The target was methylmalonyl-CoA mutase from Actinomycetes.

Target sequence: MTRVRPRVLLVELTETPEAARLSRLLRDAGVEVIHAGVLAGAEPILRTAEQEDPDALGVFGGAAPAGLADGLGDVHLFVVGPGNTDDPENPAEPLEALAERLAGGRSHTARIPSDRAR

Starting binder sequence: MSSSYEEFDERVLRQLEKRYKKDPEKFEKTKNLFYRLQKDLGKITFPNDDNIDFFLEFLEPIIS

The predicted pose of the binder on its target:
């Protein structure tokens, strides 16, 4: 491991308890976490990112606001939550349910993961 | 149709394979950690592949 101590800024577009859970996990792993709470929109998020100078920014509670990714410069962006849908009336299904549904799809991919060095 | 794991973020799987091609233990640990993160937090998505690679490096202290 390098001596770099990653700094992660976590923001919530709307109150999203998952941000605190990730914060705890990352802190337990030795990551420096700045949990900014609810910041609605690209401008307050970008101002906070400029102020805190993080290595990465995690956005919870919705799709990343327009212009956020372009305005971040060197800050790495990731988005957490119902990410694939803009429908707030349909909360993200648990990943287990999604994976189970997709695994049951029985699609034989031509790309077989058979060369495992495990 | 796409691979059934493309909704699991096939870009992440490709970056995992690229990053840990010669370290199957870290490949599996990181994949499982990423899966557990999504199970607990929700789907994690990225604007581009550079963000994915950094996020995987970011997880490395957890899996080490």
């Amino acid at each position: 491991m390098t001596r770099v101590r990653p700094r992660v800024l976590l923001v919530e577009l709307t109150e999203t308890p998952e941000a605190a859970r990730l914060s705890r996990l990352l802190r337990d792993a030795g990551v420096e976490v700045i949990h900014a709470g609810v910041l609605a929109g690209a401008e307050p998020i970008l101002r906070t990112a400029e102020q805190e100078d993080p290595d990465a920014l995690g956005v919870f509670g919705g799709a990343a606001p327009a212009g956020l990714a372009d305005g971040l410069g060197d800050v790495h962006l990731f988005v957490v939550g119902p990410g694939n849908t803009d429908d707030p009336e349909n909360p993200a299904e648990p990943l287990e349910a999604l994976a189970e549904r997709l695994a049951g799809g029985r699609s034989h991919t031509a790309r077989i993961p058979s060369d495992r060095a495990r | 149709m796409s691979s059934s794991y493309e909704e699991f973020d096939e870009r992440v799987l490709r970056q995992l394979e690229k990053r840990y091609k010669k370290d199957p233990e870290k490949f599996e640990k990181t994949k499982n950690l990423f899966y557990r993160l999504q199970k607990d937090l929700g789907k994690i998505t990225f604007p581009n592949d550079d963000n994915i690679d950094f996020f995987l490096e970011f997880l490395e202290p957890i899996i080490s």

None of these binders was made or tested, and all structures and binding outcomes are predictions.

## Round 1: Y35I

The Y35I variant's predicted binding paralleled that of the starting design, the initial baseline. Neither tyrosine nor isoleucine at this position in binder helix 2 touched the target consistently, which probably explained the tolerance, although the pose shifted. The swap was not kept.

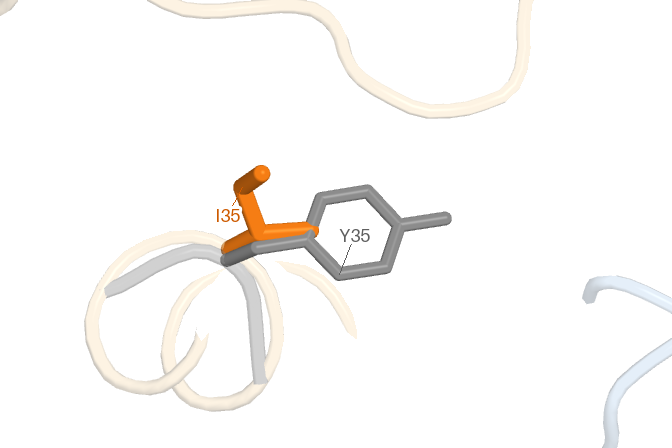
Y35I, with no target residue near enough to draw; close-ups show old side chains in gray, new ones in orange and target residues in blue. Here and below, any dashes link polar atoms that lie close in one sampled model; the discussion ignores those that don't recur across predictions.

## Round 2: E7I

With E7I in place, the binder was predicted to match the baseline. The binder shifted on the target, but this loop position formed no lasting contact, whether charged or hydrophobic. E7 stayed.

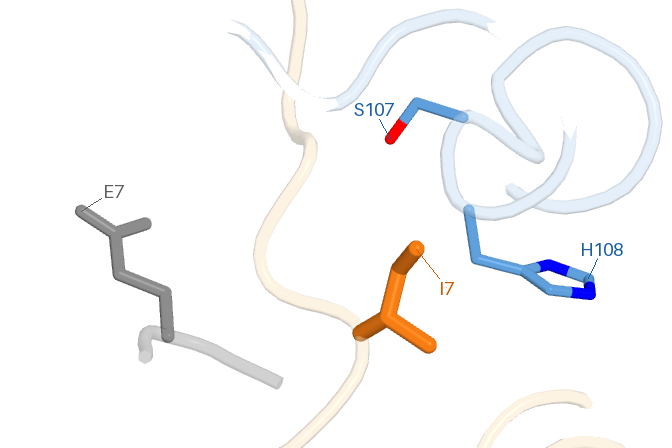
E7I, with target S107 and H108.

## Round 3: E28H, K43Y, T45I

Predicted affinity following E28H, K43Y and T45I was far lower, and the swaps were discarded. Binder E28, in helix 2, had lacked a steady partner, whereas loop residues K43 and T45 had formed backbone-to-backbone hydrogen bonds with target G81 and V79, respectively. The variant could not be placed reliably. New side chains may have disturbed the loop shape needed for that pairing, but no swap was isolated.

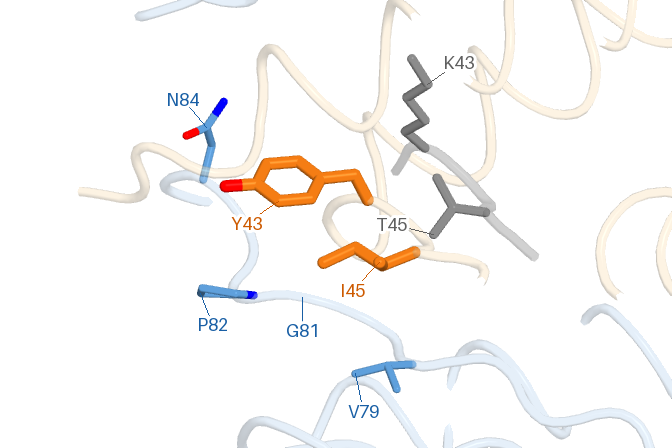
K43Y and T45I, with target V79, G81, P82 and N84.

## Round 4: E7M, Q38M, K43E

The E7M, Q38M and K43E variant's modelled binding fell far below the baseline, which was retained. No dependable pose emerged. Of the replaced residues, only K43 had made steady contact, through its backbone to target G81. Its involvement in a second large loss suggested that the lysine mattered, though a backbone bond did not explain why, and other swaps accompanied it both times.

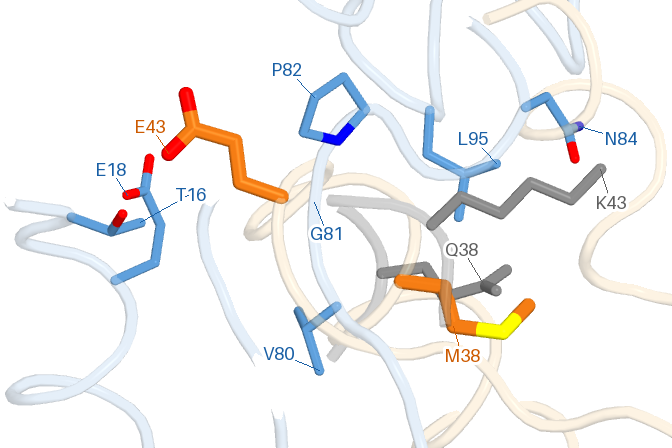
K43E and Q38M, with target residues including E18, V80, G81 and L95.

## Round 5: E7F, E28D, I62L

With E7F, E28D and I62L in place, the binder was expected to bind about as well as the baseline. In a shifted pose, F7 lay against target N84 and D87, D28 stayed unengaged, and L62 in helix 3 added target L25 to the existing A29 contact. Binder K39 also met target A92, and N51 hydrogen-bonded to the target L77 backbone. These extra contacts brought no net benefit, and the swaps were dropped.

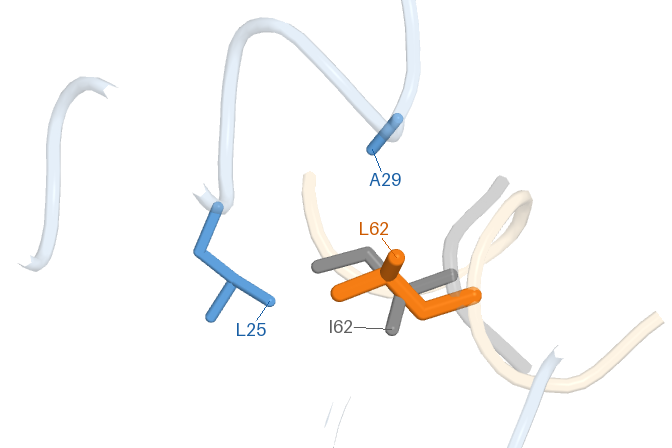
I62L, with target L25 and A29.

## Round 6: N51L

Computed affinity following N51L turned out far lower. Binder N51, in helix 3, had hydrogen-bonded to target H76, and the variant's placement was uncertain. Leucine is similar in size but has no polar side-chain atoms, so losing that bond was a plausible cause. N51 was retained.

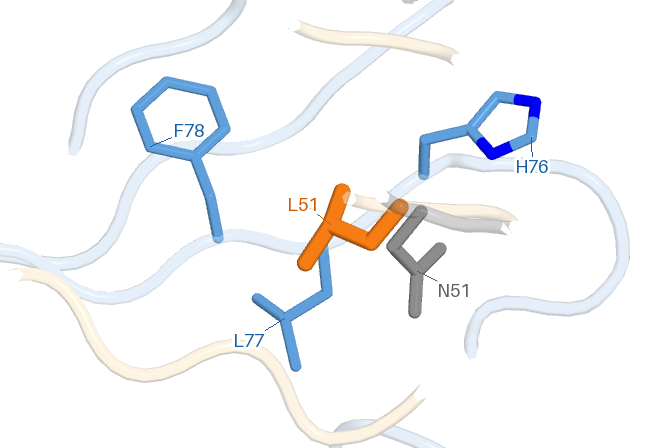
N51L, with target H76, L77 and F78.

## Round 7: L37Y

The L37Y variant greatly underperformed the baseline in predicted binding and was rejected. Binder L37, in helix 2, had only grazed target L25, yet tyrosine left no reliable pose. So light a contact did not explain the loss; the larger ring may have fitted poorly between helix and target.

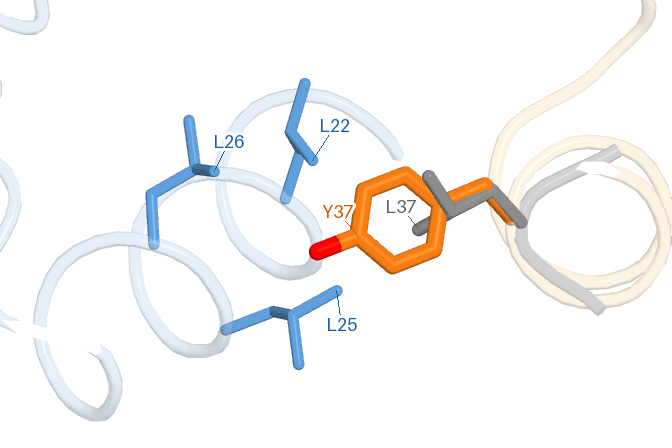
L37Y, with target L22, L25 and L26.

## Round 8: L37D, K39Y, L41Y

With L37D, K39Y and L41Y in helix 2, the binder was predicted to fall far short of the baseline. L41 had rested against target E18 and L22, L37 had brushed L25, and K39 had made no regular contact. The variant lacked a trustworthy pose and was set aside. Replacing two leucines with a charge and a bulky ring may have spoiled a hydrophobic face, though the effects were not separable.

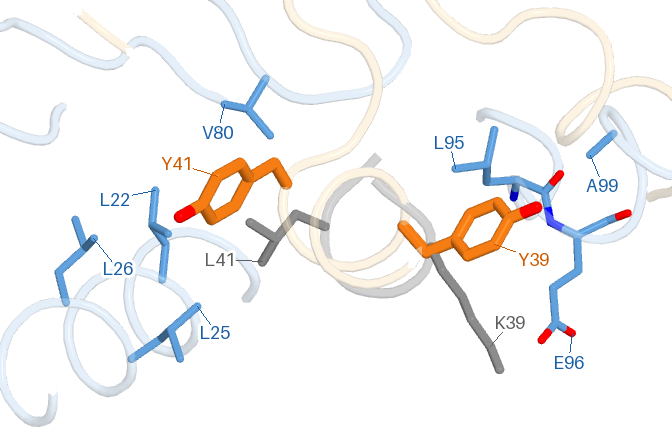
L41Y and K39Y, with target residues including L22, L25, V80 and L95.

## Round 9: E7D, L41E, I62L

Predicted affinity following E7D, L41E and I62L was lower, so the baseline stood. The variant's contacts could not be assigned with confidence. Position 7 had tolerated other swaps, and I62L, beside target A29, had appeared in a neutral combination. Suspicion therefore fell on L41E, which would put a negative charge beside the target's acidic E18 and nonpolar L22.

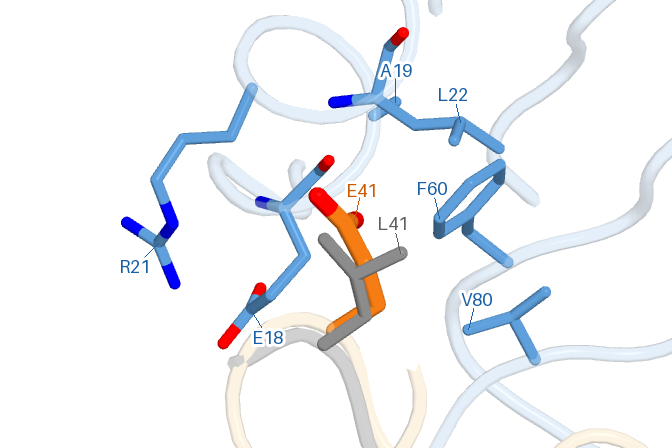
L41E, with target residues including E18, R21 and L22.

## Round 10: L41R, D50F, P61G

The L41R, D50F and P61G variant's computed binding trailed the baseline by a wide margin. It had no well-defined pose and was not kept. In helix 3, D50 and P61 had only skimmed target H76 and A29, respectively, whereas L41 had packed against E18 and L22. Every variant lacking L41 had now lost ground, suggesting a need for its aliphatic side chain, although it was never swapped alone.

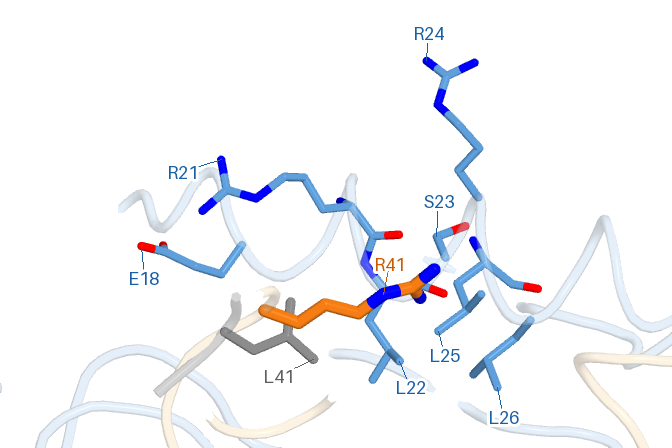
L41R, with target residues including E18, R21, L22 and L25.

## Round 11: I62V

With I62V in place, the binder appeared to equal the baseline in predicted affinity. Valine preserved the contact with target A29 despite being one carbon smaller, suggesting some latitude in aliphatic size. I62 stayed.

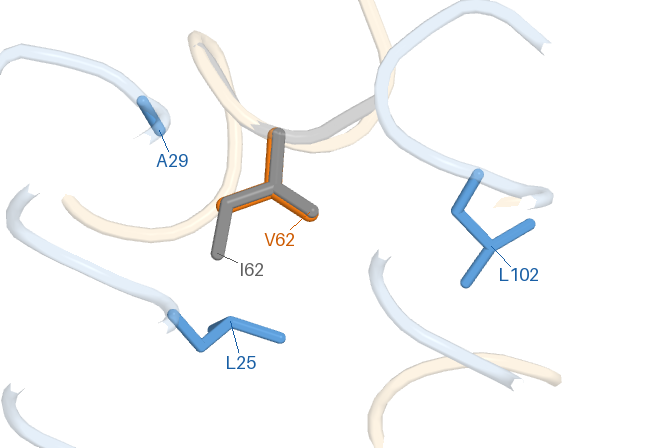
I62V, with target L25, A29 and L102.

## Round 12: E28L

Modelled affinity following E28L was essentially unchanged. Neither side chain engaged the target steadily from this helix 2 position. A salt bridge appeared between binder R36 and target E93 without evident benefit, and the swap was not adopted.

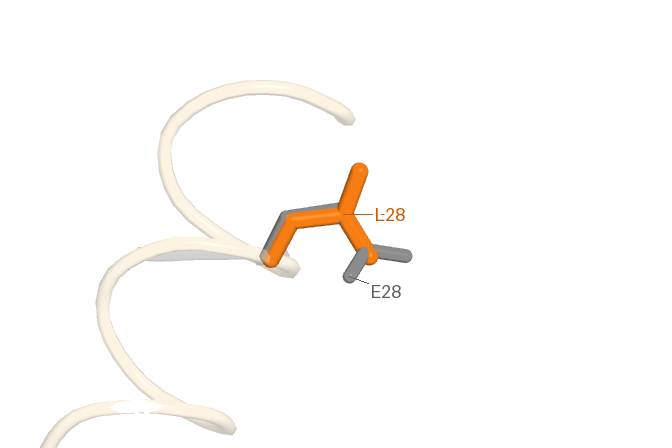
E28L, with no target residue near enough to draw.

## Round 13: I44V

The I44V variant underperformed the baseline in predicted binding. This binder loop position still touched target F78 and V80, but the pose moved. The shorter valine probably filled that hydrophobic patch less completely, so a truncation tolerated at position 62 was costly here. I44 was retained.

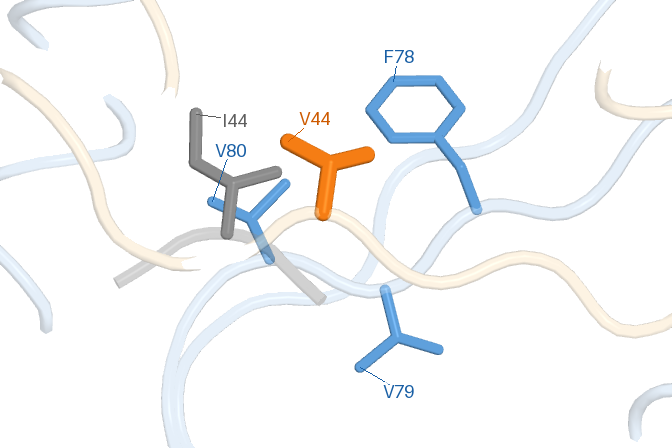
I44V, with target F78, V79 and V80.

## Round 14: N32E

With N32E in place, the binder was predicted to outbind the baseline. N32, in helix 2, had held no steady contact, whereas glutamate lay against target L98 and formed a salt bridge with R101. Its greater reach and negative charge likely let it engage this target helix. Binder I63 also gained contact with target L102. This variant became the baseline.

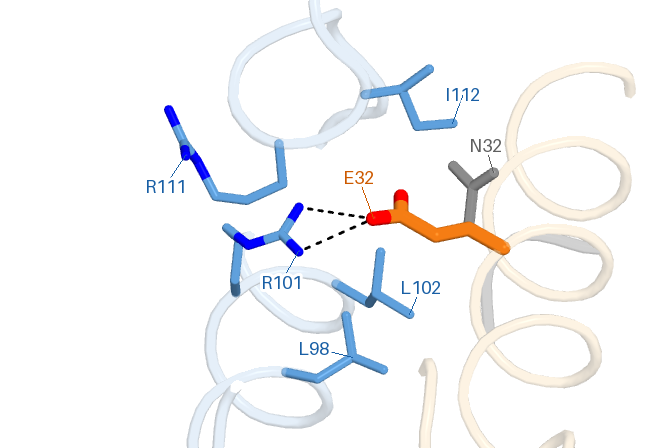
N32E, with target residues including L98, R101 and L102.

## Round 15: L37V, D40E, P47L

Expected affinity following L37V, D40E and P47L was far lower, leaving the N32E baseline in place. In that baseline, binder L37 and D40 both touched target L95, D40 made a salt bridge and a backbone hydrogen bond with target R21, and loop residue P47 rested on target L77. The variant could not be positioned reliably. Altered side-chain lengths or loss of proline's rigidity could each have contributed.

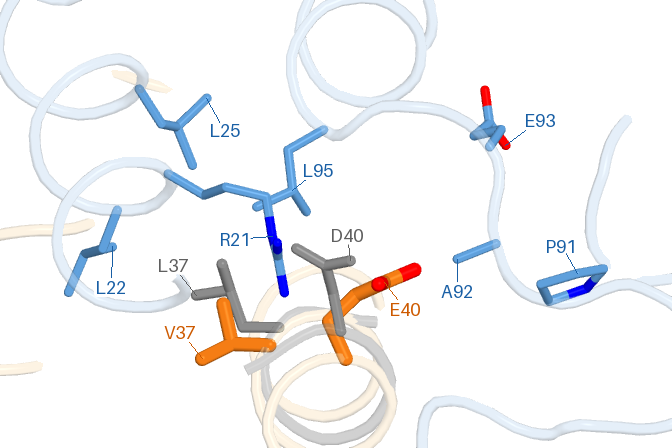
D40E and L37V, with target residues including R21, L25 and L95.

## Round 16: T45E, N51D, F58L

The T45E, N51D and F58L variant outperformed the baseline in predicted binding, and all three swaps were kept. Binder E45 preserved the backbone pairing with target V79. D51 retained the hydrogen bond and packing with target H76 and added a hydrogen bond to the L77 backbone. In helix 3, L58 still touched target P6 and V8 but exchanged A56 for V31. Aspartate, a good hydrogen-bond acceptor, may have suited position 51 where leucine had not, but the gain could not be assigned to one swap.

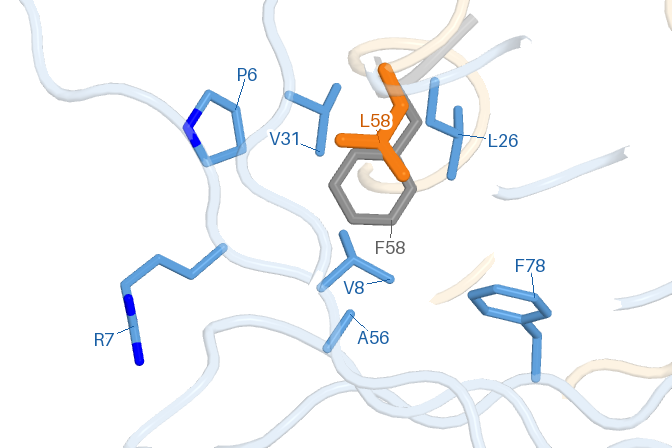
F58L, with target residues including P6, V8, V31 and A56.

## Final design

The best design carried N32E, T45E, N51D and F58L and was predicted to bind far better than the start, with a confidently modelled interface.

Final sequence: MSSSYEEFDERVLRQLEKRYKKDPEKFEKTKELFYRLQKDLGKIEFPNDDDIDFFLELLEPIIS

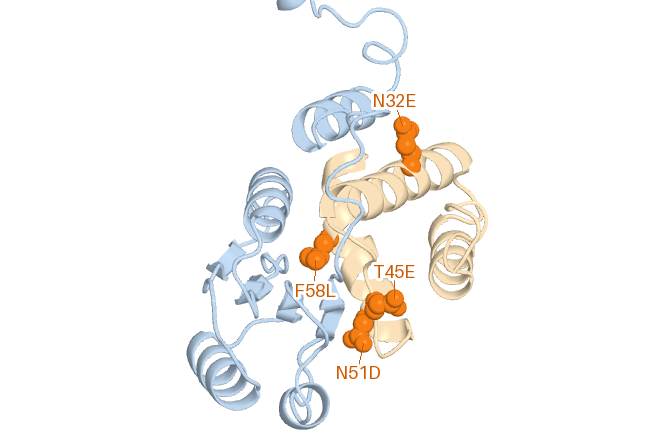
The final complex, with the target pale blue, the binder pale orange and side chains that differ from the start as orange spheres.

In binder helix 2, the predictions favored glutamate at 32, facing target R101, the only gain traced to a single swap. They also supported leucines at 37 and 41, against the target surface around L95 and L22, with D40 retained beside target R21.

In the following loop, the favored design paired the backbones of 43 and 45 with target G81 and V79, and set I44, F46 and P47 against the nonpolar strand residues L77, F78 and V80. In helix 3, it offered target H76 a small hydrogen-bonding side chain at 51. Aromatic F54 and F55 covered target A56, H76 and F78, while aliphatic residues at 58, 62 and 63 met target V8, A29 and L102, respectively.

The predictions disfavored tyrosine at 37, valine at 44 and leucine at 51. Replacing K43, or making position 41 charged or aromatic, also looked unfavorable, though only in combined swaps. Changes at 7, 28 and 35, which began without steady target contacts, offered no predicted gain.